Reading mutations in a minibinder against a GSKIP domain-containing protein

The target is a GSKIP domain-containing protein from Mucorales, possibly a single domain of it.

Target sequence: MRFGSLSAELDTITKEFDYGIVPGSATVFVRDEVNGIGRLDLTLLEGVMIIIEVTDQGYKVTSCSPLCNVDPALSTAHKVQSHLEQPFESMENLLMTVSPMFRDRFQQALFDKLQSVQQSEQQKSLQPQQQDTTSHSFDDWIN

Starting binder sequence: SREIVRQVKESIEEVLEKMKELMALPGGLSEEDKEEAKAKAKAALEALQADPNSLEAAWDAYIEIKKAYIYLRLKYAARQQ

Structure prediction before any mutation:
Amino acid sequence: MRFGSLSAELDTITKEFDYGIVPGSATVFVRDEVNGIGRLDLTLLEGVMIIIEVTDQGYKVTSCSPLCNVDPALSTAHKVQSHLEQPFESMENLLMTVSPMFRDRFQQALFDKLQSVQQSEQQKSLQPQQQDTTSHSFDDWIN
Amino acid sequence: SREIVRQVKESIEEVLEKMKELMALPGGLSEEDKEEAKAKAKAALEALQADPNSLEAAWDAYIEIKKAYIYLRLKYAARQQ
């Protein structure tokens, strides 16, 4: 049984695809466990911010916001817009469909994993990096 | 529901903190870019305050503030190259 999997899946998504998007851009901002709806945003390497709705029906883009009006942001935004509200079966399929730069990074990541398995006898250590953030309030921005 | 609005507002606060930290980094961002981002964040928050229990208002504010933050991050990254 996969109870609690929505919130855990959302957290995994924000970390799993960081190599192929603007680093650190993926953020979960809605966790609706009652209705089984998650919402996260991320920014494609082409400079397009998208919102993805995660449900048991799949992964779909519900918003597309290019950060500038020139290529590659412009052409990628048009691609995303042609797929708005169409569910994908996986985050990989979604990102591979709309982001040529993600496709390149996905292929490189796959190549690196295959090479790592073949070289397991002479293993290299990788250390992931983590960023600290501090909390604050609206008051600094309004007042 | 009201819980979802609360979650969105909490996410707004987290983005604003990251934006403040980014703007405090030395030598990375022009004052023009900082002022533009502040103006966008302020406008978004004022619109939310006008309708503070609306999910749609909270959603719109999150989108605008997140866009401003990501834009600043891209500007910062470009200046480091």

Every structure and outcome described here is computed, and none has been measured.

Problem: The starting binder is the current lead. What happens with K to Y at position 66, in its third helix?

Solution: The mutant ranks far worse. K66 forms a salt bridge with target D41, hydrogen bonds to target T27 and the S25 backbone, and rests against target M49. The mutant cannot be placed reliably, probably because a rigid, neutral ring cannot replace lysine's flexible, charged tip.

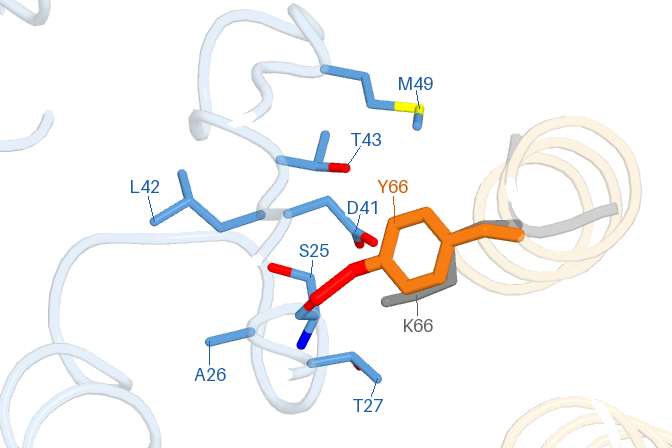
K to Y at position 66, with the old side chain gray, the new one orange, and target residues including S25, T27, D41 and M49 blue. Dashes in these pictures mark polar contacts in a single prediction; some don't hold up in repeat predictions, and the text doesn't count them.

Problem: How does L to K at position 16, in the first helix, fare?

Solution: It ranks about the same and is not kept. Neither side chain touches the target consistently here, which may be why the charge is tolerated.

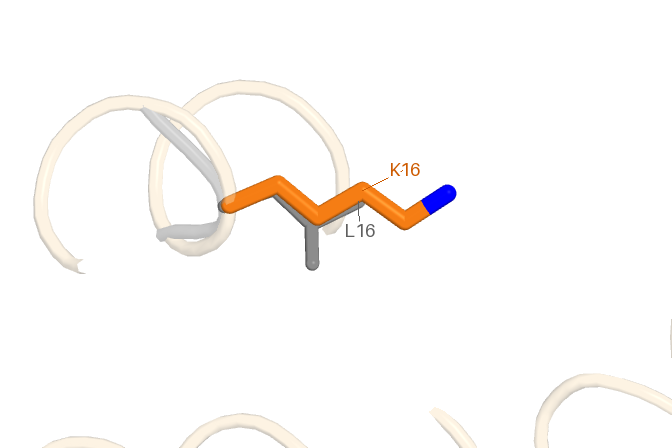
L to K at position 16, with the old binder overlaid on the new pose and no target residue near enough to draw.

Problem: What does K to E at position 67, in the third helix, do?

Solution: It is predicted to impair binding. Binder K67 lies against target M49, S65 and L67, whereas the mutant's placement is uncertain. Glutamate may be too short, or unsuitably charged, for this patch.

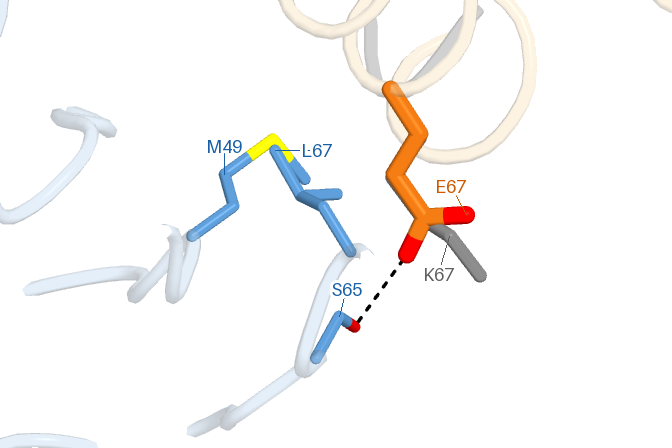
K to E at position 67, beside target M49, S65 and L67.

Problem: Where does Y to M at position 62, also in the third helix, rank?

Solution: It comes out far behind in the prediction. Y62 leans on target F29 and D41 and hydrogen bonds to the latter. Methionine has neither ring nor hydroxyl, a likely reason that no dependable complex emerges.

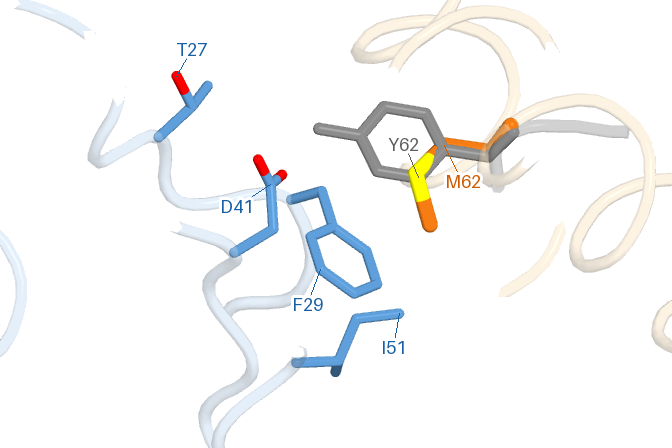
Y to M at position 62, with target T27, F29, D41 and I51.

Problem: What follows from V to L at position 15, in the first helix?

Solution: The mutant is less likely to bind, by the model, and its pose is doubtful. V15 has no lasting contact with the target, so the contacts do not explain this.

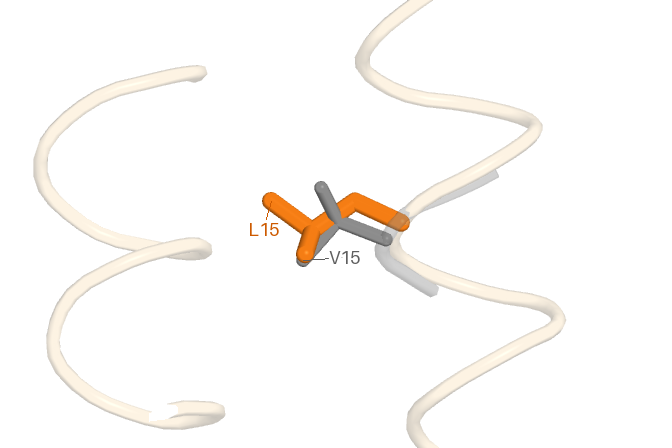
V to L at position 15, with no target residue close enough to show.

Problem: How does S to V at position 11, in the same helix, compare?

Solution: It ranks worse. The small S11 sits against target F29, while the mutant finds no clear placement. Branched valine may fit less comfortably here.

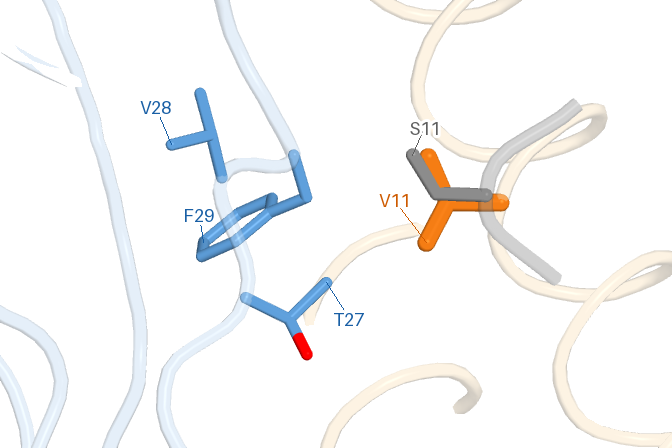
S to V at position 11, near target T27, V28 and F29.

Problem: What is the effect of Q to L at position 7, in the first helix?

Solution: It is predicted to impair binding greatly. Q7 hydrogen bonds to the backbone of target R31. Leucine's side chain cannot, which may be why the mutant is not docked with confidence.

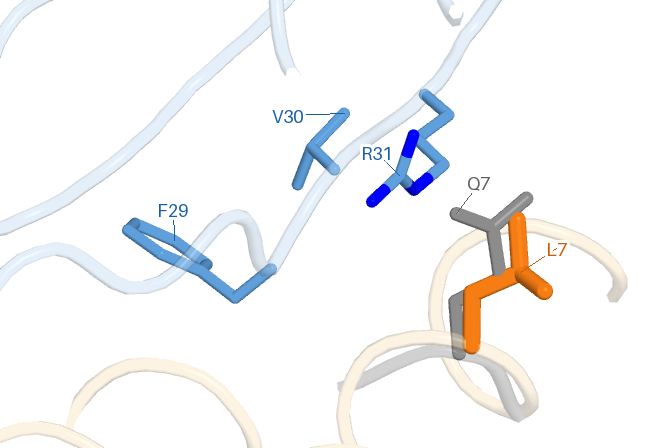
Q to L at position 7, with target F29, V30 and R31.

Problem: What about E to W at position 13, further along that helix?

Solution: The ranking is essentially unchanged, and the current lead stays. Neither residue holds a steady contact with the target, so the large ring appears to add nothing.

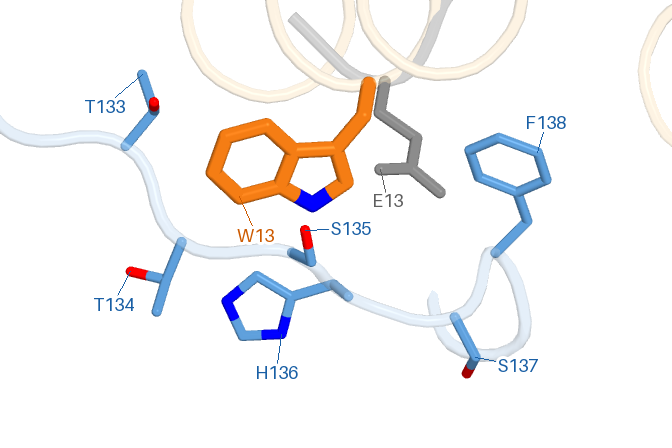
E to W at position 13, with target residues T133 through F138.

Problem: How does Q to I at position 7 turn out?

Solution: This mutant ranks far worse, with no trustworthy pose. Like leucine, isoleucine lacks the amide that bonds to the target R31 backbone, suggesting that the site needs a polar group.

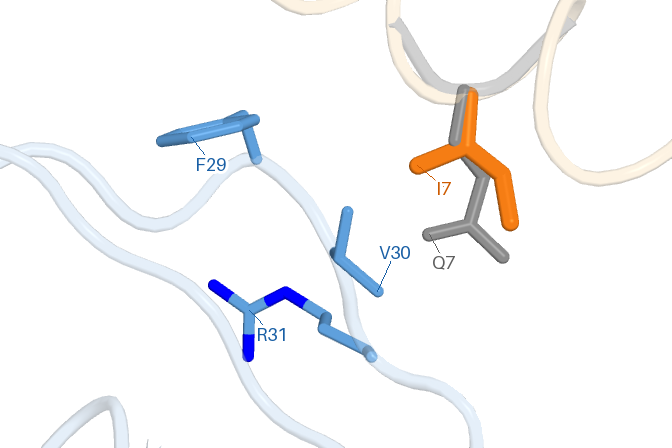
Q to I at position 7, beside target F29, V30 and R31.

Problem: What happens with Y to K at position 71, in the third helix?

Solution: The mutant comes out far ahead in the prediction and becomes the current lead. Y71 has no stable target contact, but K71 lies against target L67, while binder K67 loses touch with target S65. Lysine's flexible hydrocarbon stem may reach the leucine while leaving its charge in water.

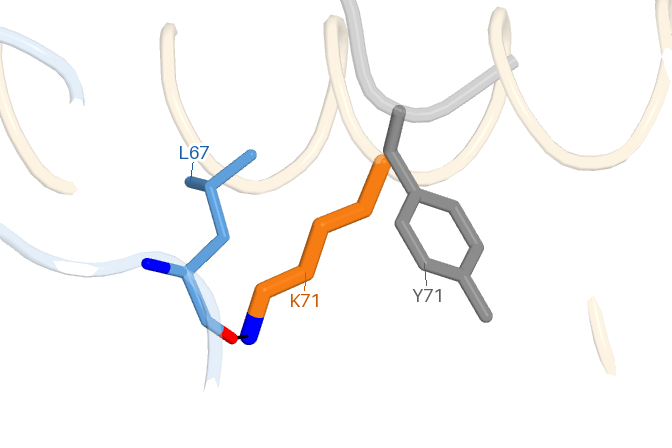
Y to K at position 71, next to target L67.

Problem: With K71 in place, what does Q to L at position 7 do?

Solution: Again it ranks far worse. In the current lead, Q7 both touches target R31 and bonds to its backbone, whereas the mutant has no reliable placement. K71 apparently cannot make up for that bond.

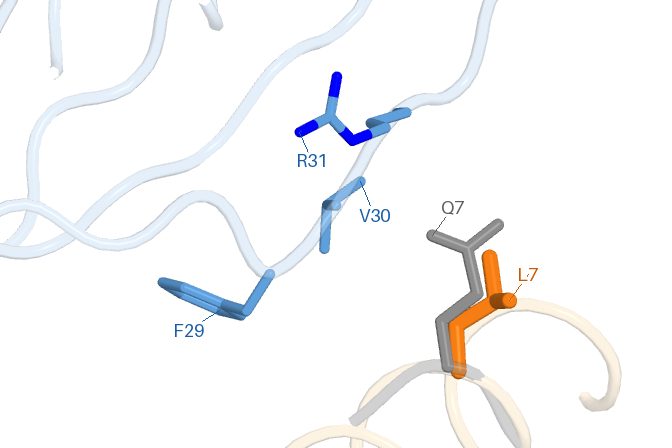
Q to L at position 7, shown with target F29, V30 and R31.

Problem: How does Y to L at position 62 fare?

Solution: By the model, it is far less likely to bind. Y62's contacts with target F29 and D41 give way to an uncertain pose. Leucine is hydrophobic but cannot hydrogen bond to D41, which plausibly matters.

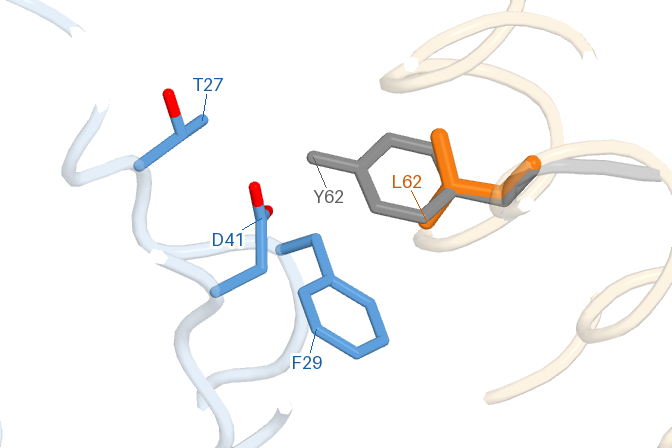
Y to L at position 62, overlaid on the earlier design's pose, with target T27, F29 and D41.

Problem: Where does Y to I at position 62 rank?

Solution: It falls far behind in the prediction, also without a convincing pose. Methionine, leucine and isoleucine all do poorly, suggesting that target F29 and D41 favor tyrosine's ring, its hydroxyl, or both.

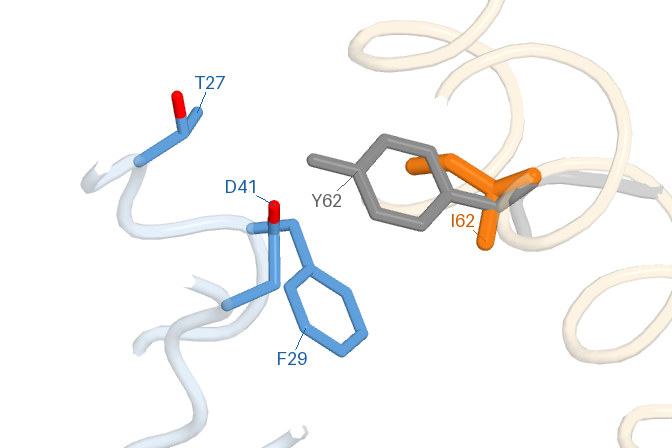
Y to I at position 62, superimposed on the earlier design's pose, with target T27, F29 and D41.

Problem: What does S to V at position 11 do in the binder carrying K71?

Solution: It ranks worse here too. Valine meets target F29 as serine does, and binder W59 gains a contact with target V30. These contacts do not account for the drop, and they show that touching more of the target need not help.

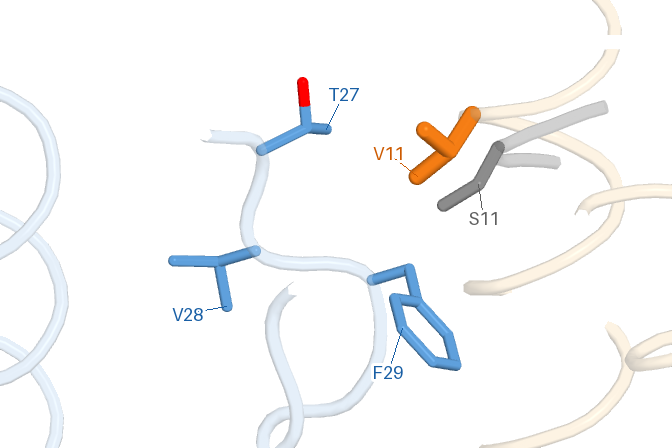
S to V at position 11, alongside target T27, V28 and F29.

Problem: How does I to M at position 70, in the third helix, compare?

Solution: It is predicted to improve binding greatly, and M70 joins K71 in the current lead. I70 touches target S25 and T43, while M70 keeps only T43. Binder I63 also parts from target M49, and binder K66 loses its bond to the target S25 backbone. Unbranched methionine may let the helix settle more easily, but the contacts alone do not explain the gain.

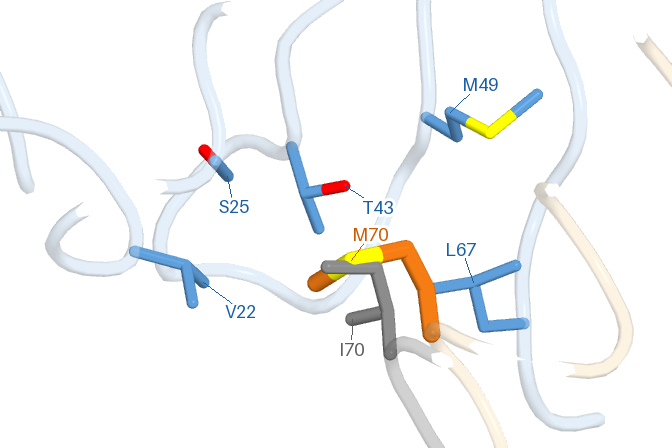
I to M at position 70, among target V22, S25, T43, M49 and L67.

Problem: What is the effect of W to I at position 59, in the third helix?

Solution: The mutant ranks better, so I59 is carried forward too. W59 rests against target F29 and R39, and I59 against F29 alone. A compact hydrophobic side chain may suit that ring better than bulky tryptophan does.

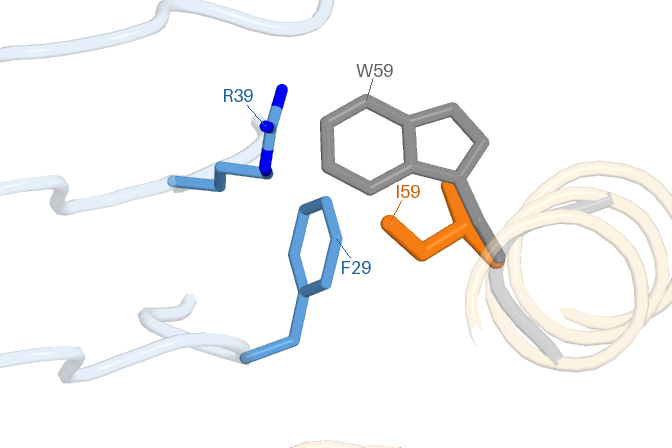
W to I at position 59, with the old binder overlaid on the new pose, near target F29 and R39.

Problem: What follows from K to R at position 67?

Solution: It comes out about level in the prediction, and lysine stays. Binder K67 now touches target M49, whereas arginine touches and hydrogen bonds to target S65. The exchange seems roughly even, and both residues are long and positive, unlike the glutamate tried earlier.

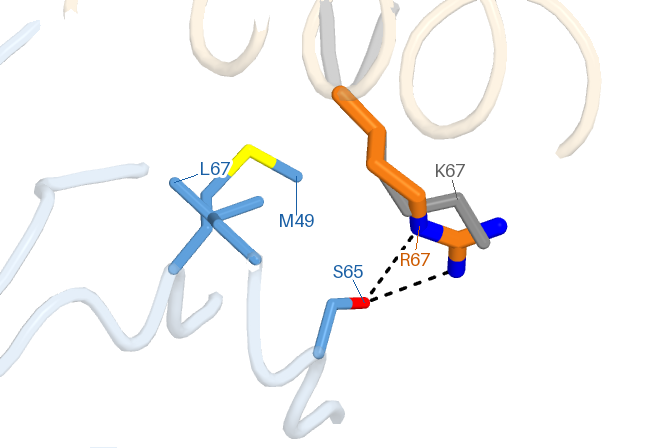
K to R at position 67, with target M49, S65 and L67.

Problem: How does K to F at position 42, in the second helix, turn out?

Solution: Predicted binding hardly changes, and the mutation is not kept. Binder K42 lies against target I142, while phenylalanine finds no steady partner, so that contact probably contributes little.

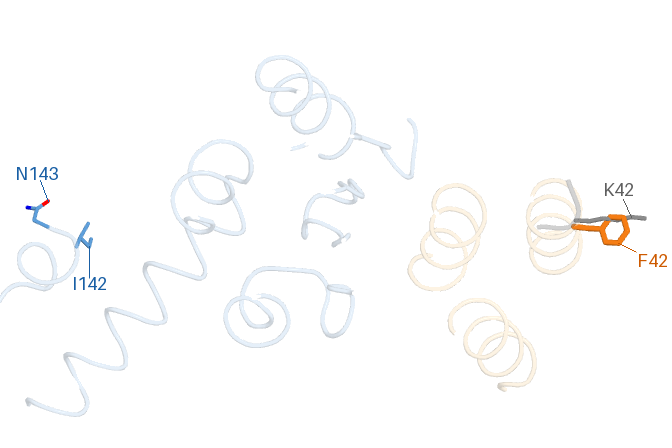
K to F at position 42, near target I142 and N143.

Problem: What does R to E at position 73, in the third helix, do?

Solution: It ranks about the same, leaving the current lead in place. R73 hydrogen bonds to the backbone of target P23, and glutamate makes no consistent contact. That bond appears dispensable.

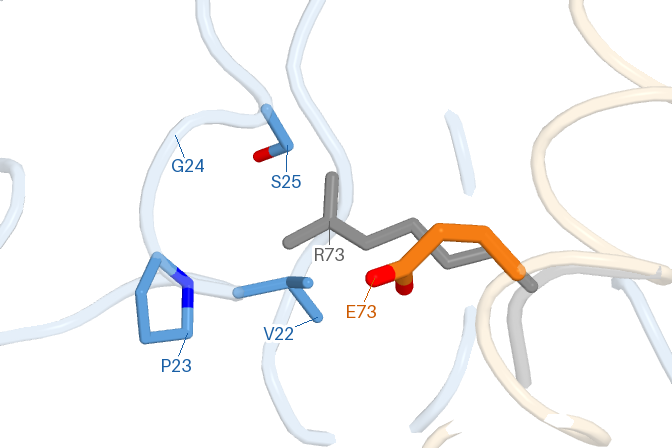
R to E at position 73, beside target V22, P23, G24 and S25.

The best design overall combines Y to K at position 71, I to M at position 70 and W to I at position 59. It ranks far better than the start, and its interface is predicted with confidence.

Final binder sequence: SREIVRQVKESIEEVLEKMKELMALPGGLSEEDKEEAKAKAKAALEALQADPNSLEAAIDAYIEIKKAYMKLRLKYAARQQ

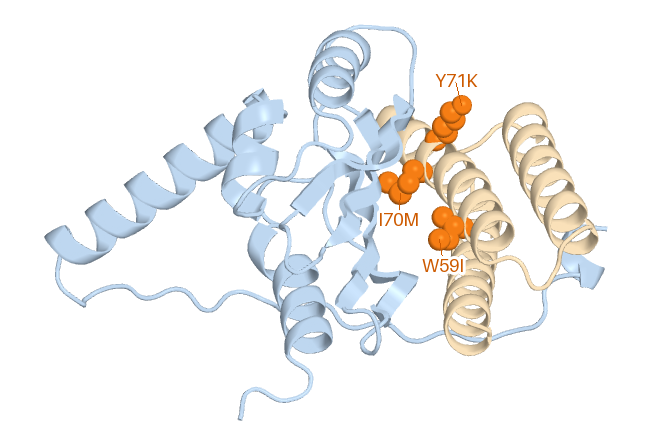
The whole final complex, with the target pale blue, the binder pale orange and the side chains that differ from the start as orange spheres.

The predictions favor a binder that meets the target's strands with well-placed polar groups. Binder Q7 bonds to the backbone of target R31, binder Y62 meets target F29 and bonds to D41, and binder K66 pairs with target D41 and bonds to T27. Every replacement tried at these positions ranks far worse.

Around them, the predictions favor a compact hydrophobic residue at position 59 against target F29, methionine at 70 against target T43, and lysine at 71 against target L67. They also favor serine over valine at 11 and a long, positive side chain at binder position 67. The final model places binder E13, L16 and K42 against the target's far end, around F138 and I142, but the mutations tried at those positions, and at 73, make little difference.

By the model, the things to avoid are purely hydrophobic replacements at 7 and 62, tyrosine at 66 or 71, glutamate at 67 and leucine at 15.